# Designing a minibinder against LolA

How can a small protein cover hydrophobic patches that sit among charged side chains and exposed backbone? That is the problem at this site on the outer membrane lipoprotein carrier protein LolA from Flavobacteriales. Burying nonpolar surface generally helps, but polar groups that lose their water need new partners.

Target sequence: MKLKFAIFFLLLFVKSFSQNFEGEIVYKNVCKSNKPDWKIEYCQLITDSIQNFYYKNGSYKYSHPKNENWTIFKQKENKIYTKTKKGKIFWKYTNSYNDSIVNVTINKKVLNILGYDCDELILETISGIQKYYYNSKLSINPELYKNHKYGNLYSITLITKSIPLKTIFIIESQGLVLESTAIKLDIDIIDKKIFLIPKNIEIEDGNF

Starting binder, 78 residues: MILEIDAKAIGEIPKKVFKTDEVVEFKLKSKESYKKLKNYLEKKQEEIHIAVIAQEINGEYFISVYTDLDLEIRFINR

Here is the predicted structure of the unmutated complex.
């Protein structure tokens, strides 16, 4: 009797600690360059200044606040779909990436974002530097990304096991810095319909 | 709008490796060809609304062109 209760209690306790993140984040995006002729309007072509992020069971969506353009990863398909501002939908596989990781550094508790003390993951890649700021309380299951090589996401999630609150991409050949910082976080149930791909729009292959 | 680029002046015909109606990515085999195309497109940034990102990855050379224009980039041989 006591052993069975102890085993049952331990299983409940483990499940409580392994609860995965589901919810939404508002990211503020900044793009800048150390080149003297860089113009701020180039950033508007590369990224939106505000993105709404939605997460559920390995599927994710980044969208413009008005949902006029977005990127959706459908975990079960292992595909990224992008709706552009011009209204077309393009898709790509996520099973390959050519910007290999050269070095990994982890620094503990380097900054606080929205009340979370964040660790820093620094990836040195062939093309530059990728930094991720995360807290284990926003946990995810990295096995959902086993076939998601694009952006080194599997490698990143194996290390962080969490959704980042800030990312910094440095493209050294361009002196370009892309920053994304969480300014709002809501842990809540996400309607799975938010990840549906509209069927009334032609979907084009974005790979060549 | 069609931007025609002389492939002889670049030194090769770049391979298109990714495309949407907002971005196109080219792969080049030669560092010299990459520098020539990069310089040409970066000058075009001053004339038309495009943003150019050029990267060397694992001995290969990539150039991405972001735009909100209705733009097609063609490489021609003469």
């Amino acid at each position: 009797m006591k052993l069975k209760f102890a085993i049952f209690f331990l299983l409940l306790f483990v499940k409580s600690f392994s609860q995965n993140f589901e919810g939404e984040i508002v990211y503020k995006n900044v793009c800048k360059s150390n080149k003297p002729d860089w113009k701020i309007e180039y950033c508007q072509l590369i990224t939106d200044s505000i993105q709404n992020f939605y997460y559920k069971n390995g599927s994710y969506k980044y969208s413009h606040p008005k949902n006029e353009n977005w990127t959706i990863f459908k975990q079960k398909e292992n595909k990224i779909y992008t709706k552009t501002k011009k209204g077309k939908i393009f898709w790509k596989y996520t099973n390959s990436y050519n910007d290999s990781i050269v070095n990994v550094t982890i620094n503990k508790k380097v900054l606080n974002i929205l009340g979370y003390d964040c660790d820093e993951l620094i990836l040195e890649t062939i093309s530059g530097i990728q930094k991720y700021y995360y807290n284990s309380k926003l946990s995810i299951n990295p096995e959902l990304y086993k076939n998601h090589k694009y952006g080194n996401l599997y490698s990143i999630t194996l290390i962080t096991k969490s959704i980042p609150l800030k990312t910094i991409f440095i493209i050294e050949s361009q002196g370009l810095v892309l920053e994304s910082t969480a300014i709002k976080l809501d842990i809540d149930i996400i309607d799975k319909k938010i990840f549906l791909i509209p069927k009334n729009i032609e979907i084009e292959d974005g790979n060549f | 709008m069609i931007l025609e680029i002389d492939a002889k002046a670049i030194g090769e015909i770049p391979k298109k490796v990714f495309k949407t109606d907002e971005v196109v990515e080219f792969k080049l085999k030669s560092k010299e060809s990459y520098k020539k195309l990069k310089n040409y497109l970066e000058k075009k940034q001053e004339e038309i609304h495009i943003a150019v990102i050029a990267q060397e990855i694992n001995g290969e050379y990539f150039i991405s062109v972001y735009t909100d224009l209705d733009l097609e980039i063609r490489f021609i041989n003469r």

All structures and binding outcomes here are computed, not measured. Each step is compared with the baseline, the best design so far. Changes are always in the binder, and residues belong to the binder unless marked as the target's.

## The loop after strand 2

Step 1. What happens with the loop changes D21N and T67K, plus E42F in helix 1?

Prediction: Predicted binding is greatly reduced, and the starting design remains the baseline. Asp21 originally hydrogen bonds to target Thr84, lies against target Phe90 and bonds through its backbone to target Lys86. Glu42 and Thr67 only graze the target. The variant cannot be placed reliably, so there are no new contacts to explain the loss.

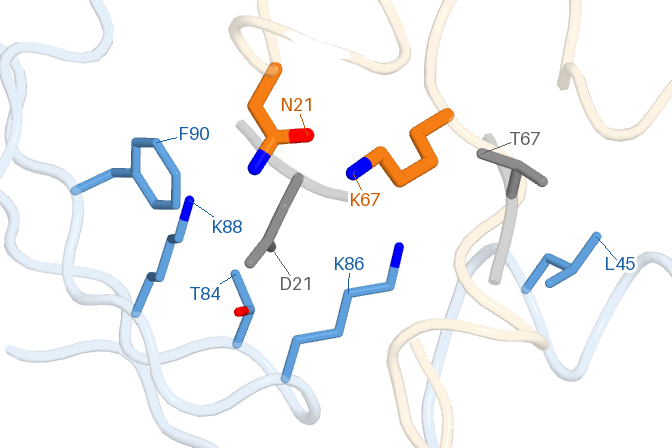
D21N and T67K are overlaid on the earlier pose near target Leu45, Thr84, Lys86 and Phe90, with old side chains gray, new ones orange and target residues blue. Throughout, dashed lines are the polar contacts of just the one model drawn; the discussion ignores those that don't recur across predictions.

Step 2. How does D21L fare with K38S in helix 1 and Y66N in strand 5?

Prediction: This variant is predicted to bind far more weakly and is dropped. Leu21 still meets target Phe90 but loses the aspartate's hydrogen bonds. Tyr66 covers target Leu45 and Ile46, whereas Asn66 reaches only the leucine. Lys19 also loses its backbone bond to target Gly206. These losses probably outweigh any relief from removing Lys38's positive charge near target Lys35.

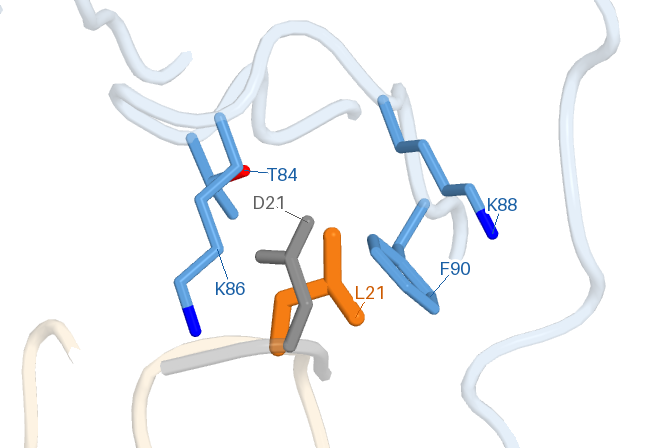
D21L is shown with target Thr84, Lys86, Lys88 and Phe90.

Step 3. What follows from D21Q, with T20I in strand 2 and I57N in strand 4?

Prediction: Predicted binding is much weaker, so the baseline stands. Ile20 shifts from target Phe90 to target Thr82 and Lys92, and Gln21 exchanges the aspartate's contacts for target Thr82. Asn57 gains a hydrogen bond to the backbone of target Asn98 but leaves target Ser127. The strand and loop appear to slip out of position.

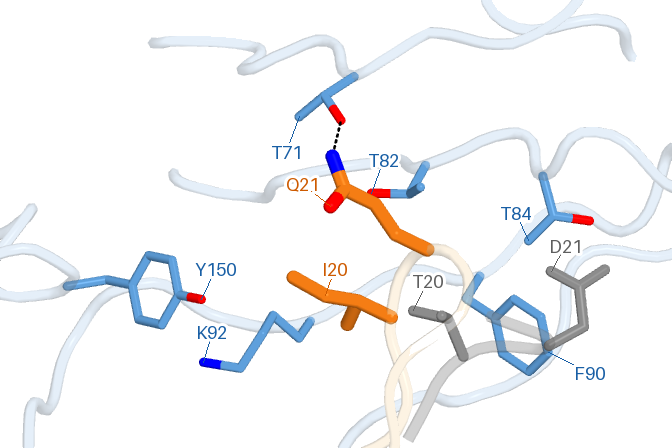
D21Q and T20I appear near target Thr82, Thr84, Phe90 and Lys92, with the old binder overlaid on the new pose.

## Strand 2 and the target's C-terminal tail

Step 4. What does K16I, in strand 2, do alone?

Prediction: Predicted binding is improved, and K16I joins the baseline. Both side chains rest against target Phe208, but branched, uncharged isoleucine plausibly gives the ring a better hydrophobic partner. Elsewhere, Phe62 gains contact with target Asn98.

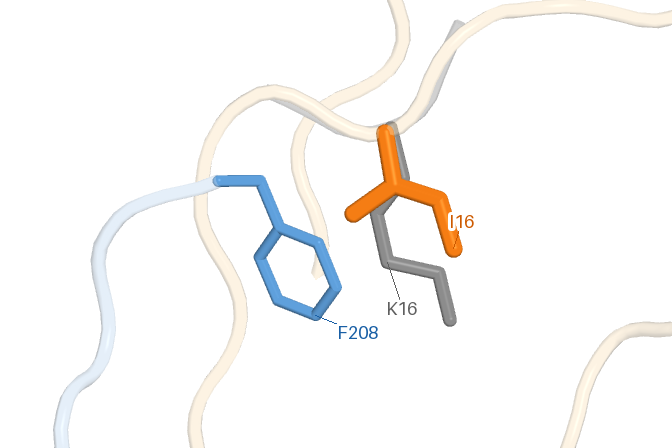
K16I is shown beside target Phe208.

Step 5. What about V17I and K19L in this strand, with E22K in the following loop?

Prediction: Predicted binding is sharply reduced, and none is kept. Position 17 retains its backbone bond to target Phe208. Leu19 still touches that ring but loses the backbone bond to target Gly206. Lys22 gives up Glu22's hydrogen bond to the backbone of target Lys85, and its positive charge may suit that lysine-rich loop poorly.

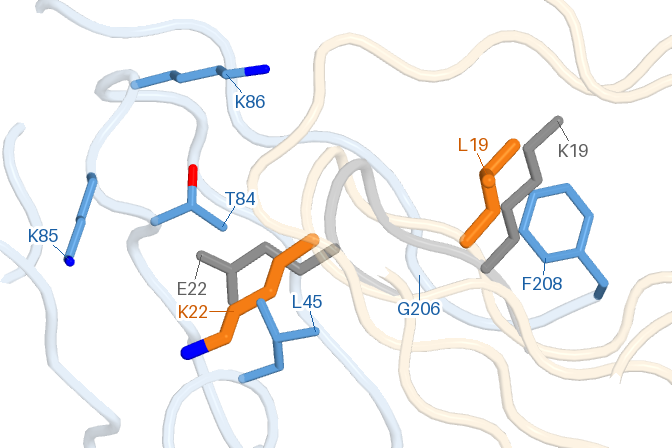
K19L and E22K are shown with target Thr84, Lys85, Lys86, Gly206 and Phe208.

Step 6. How do K19E, T20D and E22D affect the same stretch?

Prediction: The design is predicted to bind much more weakly and is set aside. Asp20 keeps target Phe90 and adds target Thr84, but the shorter Asp22 loses the bond to target Lys85. The backbone bonds from positions 17 and 19 to the target's tail disappear, as does Ile16's packing. Disrupted strand pairing is a likely cause.

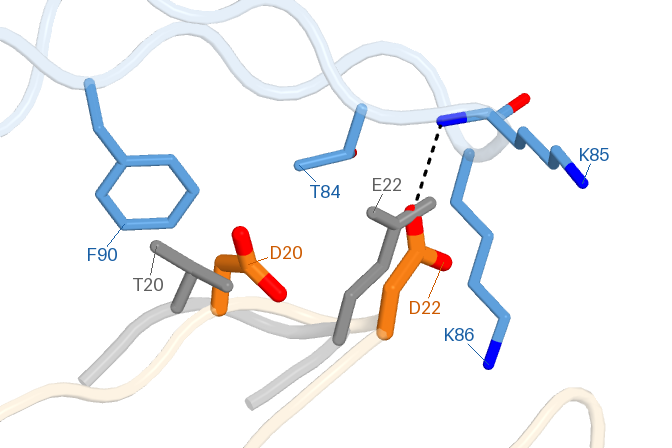
E22D and T20D are shown with target Thr84, Lys85, Lys86 and Phe90.

## The target's helix and the surface around its Phe90

Step 7. What comes of V17L in strand 2 and the loop change H49L?

Prediction: Predicted binding is stronger, and both enter the baseline. Leu17 preserves the backbone bond to target Phe208. Where His49 meets only target Leu45, Leu49 spans target Glu41, Tyr42 and Leu45. Broader nonpolar coverage of this helix may explain the gain, despite Gln45 losing a hydrogen bond to target Tyr42, but neither change is tested alone.

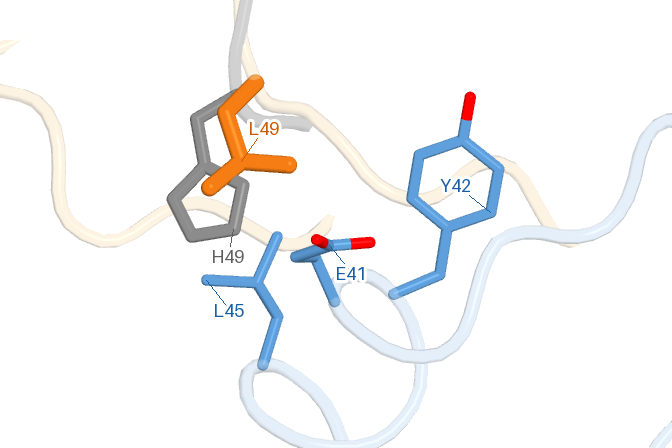
H49L is shown with target Glu41, Tyr42 and Leu45.

Step 8. What if D21E accompanies A51H and V52Q in strand 4?

Prediction: Predicted binding is reduced, so the baseline stays. Glu21 keeps the bond to target Thr84 and gains one to target Lys88, but loses the backbone bond to target Lys86. His51 trades target Leu45 for target Trp38, while position 52 remains peripheral. Ile53 parts from target Ile46, suggesting that histidine crowds a patch where alanine fits.

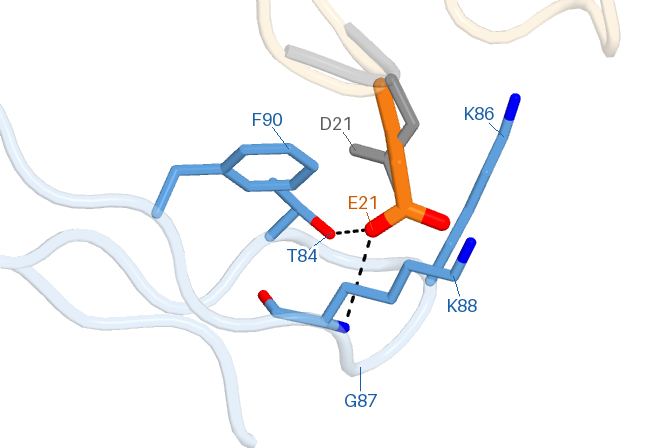
D21E is shown with target Thr84, Lys86, Lys88 and Phe90.

Step 9. How does the binder respond to T20W and the loop change N58Q?

Prediction: It is predicted to bind more weakly, and neither change is kept. Trp20 extends beyond target Phe90 to target Thr82 and Lys92, while position 58 stays against target Ile126. However, Phe18 and Lys19 lose their contacts with target Gly206. The bulky ring may gain surface at the expense of strand pairing.

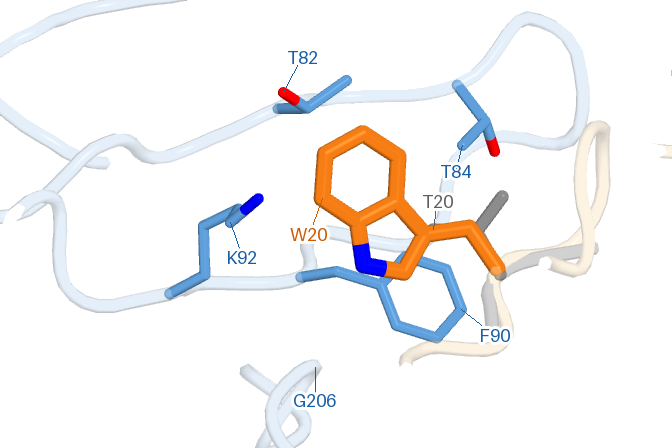
T20W is shown with target Thr82, Phe90, Lys92 and Gly206.

## Helix 1 and the charged rim

Step 10. What results from V23Y in strand 3, E46K in helix 1 and I50F in a loop?

Prediction: The variant is predicted to bind more tightly and becomes the baseline. Glu46 has no lasting target contact, whereas Lys46 forms a salt bridge with target Asp37. Position 23 still lacks a steady partner, and position 50 still only brushes target Tyr42 and Leu45. Phe18, Asp21 and Glu22 also gain packing, so the benefit could reflect charge pairing, a subtle change in fit, or both.

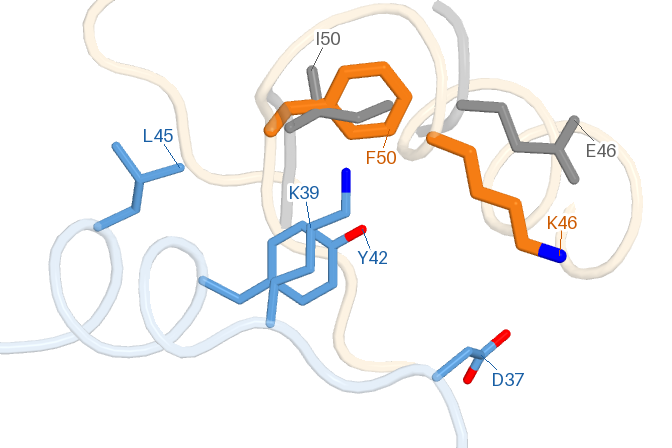
E46K and I50F are shown with target Asp37, Lys39, Tyr42 and Leu45.

Step 11. What do D21H and K46E do together?

Prediction: Predicted binding is weaker, and both are discarded. His21 keeps the aspartate's packing and its hydrogen bond to target Thr84, but not the backbone bond to target Lys86. Restoring Glu46 removes the contact with target Asp37, as expected for like charges. Either change could be responsible.

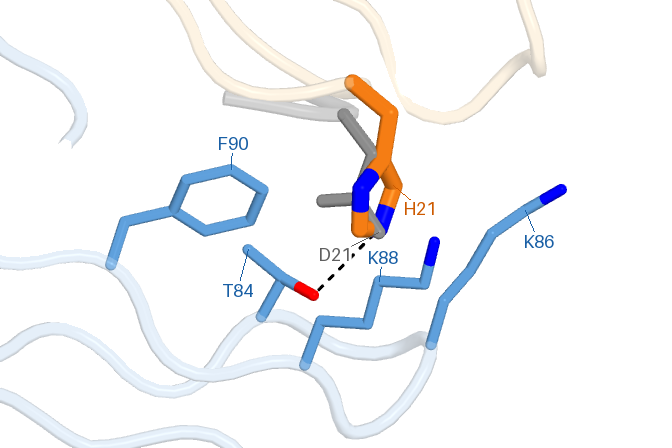
D21H is shown with target Thr84, Lys86, Lys88 and Phe90.

Step 12. Where does pairing K19E with L49G lead?

Prediction: Predicted binding is reduced, leaving the baseline in place. Glu19 retains lysine's contacts with target Gly206 and Phe208. Gly49, lacking a side chain, gives up most of leucine's contact with the target helix. That is a plausible cause, although salt bridges from Glu42 to target Lys35 and from Asp68 to target Lys85 also vanish.

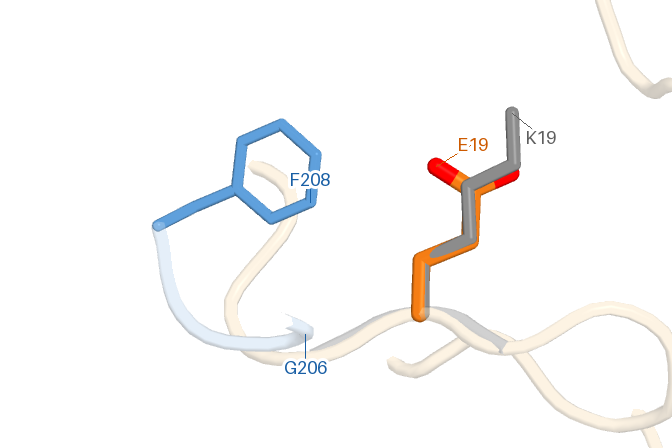
K19E is shown with target Gly206 and Phe208.

## Along strands 2, 4 and 5

Step 13. What is the effect of K19M, with F62A in strand 5 and the loop change L69M?

Prediction: Predicted binding is essentially unchanged, and the baseline is retained. Met19 preserves the contacts with target Gly206 and Phe208. Ala62 no longer reaches target Asn98, and positions 21 and 69 lose their backbone bonds to target Lys86. New contacts, including a salt bridge from Glu22 to that lysine, may compensate.

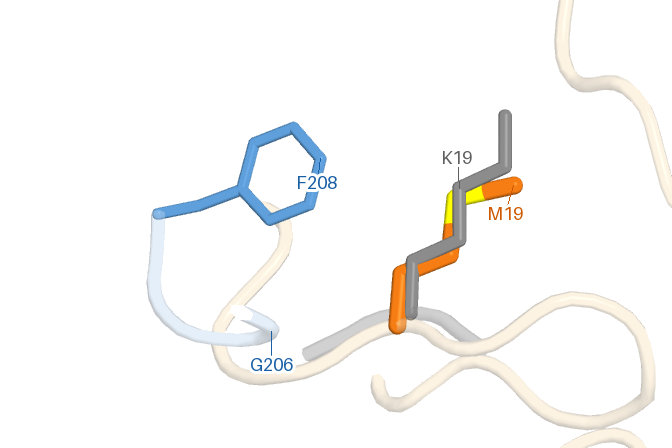
K19M is shown with target Gly206 and Phe208.

Step 14. How does A54V, in strand 4, fare alone?

Prediction: Predicted binding is about the same, so Ala54 stays. Alanine's backbone bonds to target Ser173 and Gln174, and valine's only to the serine. Lys46's salt bridge is lost too, which cautions against crediting that bridge alone for step 10.

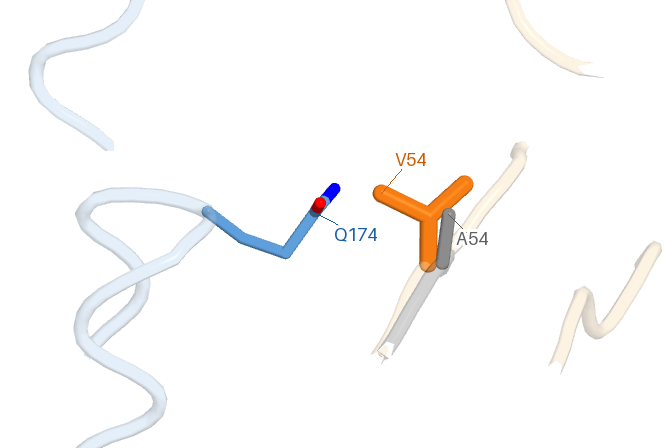
A54V is shown beside target Gln174.

Step 15. What does F62Y do in strand 5?

Prediction: It leaves predicted binding largely unchanged and is not adopted. Either ring lies against target Asn98, and the added hydroxyl finds no new target partner.

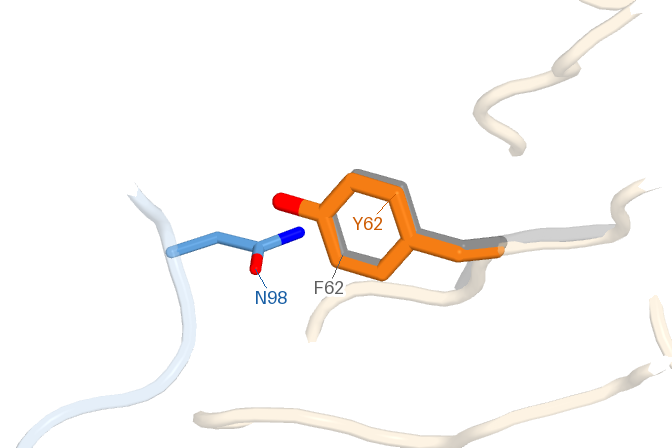
F62Y is shown beside target Asn98.

## The whole interface

The best design comes from step 10 and carries K16I, V17L, V23Y, E46K, H49L and I50F. It is predicted to bind far more tightly than the starting binder, with a confidently modelled interface.

Final sequence: MILEIDAKAIGEIPKILFKTDEYVEFKLKSKESYKKLKNYLEKKQKEILFAVIAQEINGEYFISVYTDLDLEIRFINR

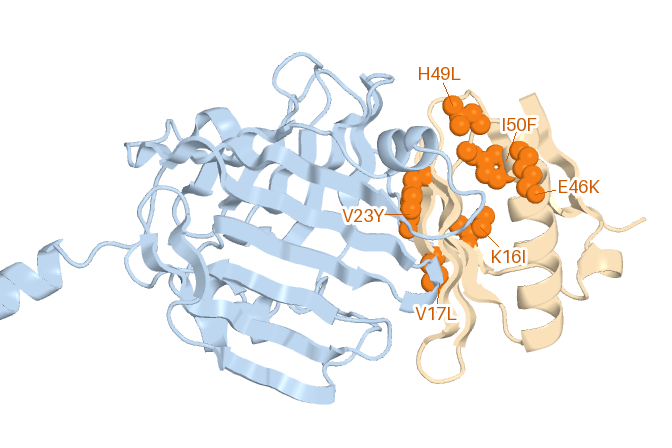
The final complex shows the target in pale blue, the binder in pale orange and the side chains that differ from the start as orange spheres.

The predictions favor a strand that pairs with the target's tail through the backbone of positions 17 and 19, with hydrophobic Ile16 against target Phe208. In the adjoining stretch, they favor compact Thr20 and acidic Asp21 and Glu22 beside target Thr84 and its neighboring lysines. Every replacement of Asp21 accompanies weaker predicted binding, although none is tested alone.

On the target helix, the favored design covers target Tyr42, Leu45 and Ile46 with the largely nonpolar group of Leu49, small Ala51, Ile53 and aromatic Tyr66. Glu42, Lys46 and Asp68 offer complementary charges around it. Positions 54 and 62 tolerate the alternatives tried.

The predictions argue against changes that unpair strand 2, add bulk at positions 20 or 51, put positive charge at position 22, or strip nonpolar surface from positions 49 or 66. Each of these cautions is inferred from changes made in combination.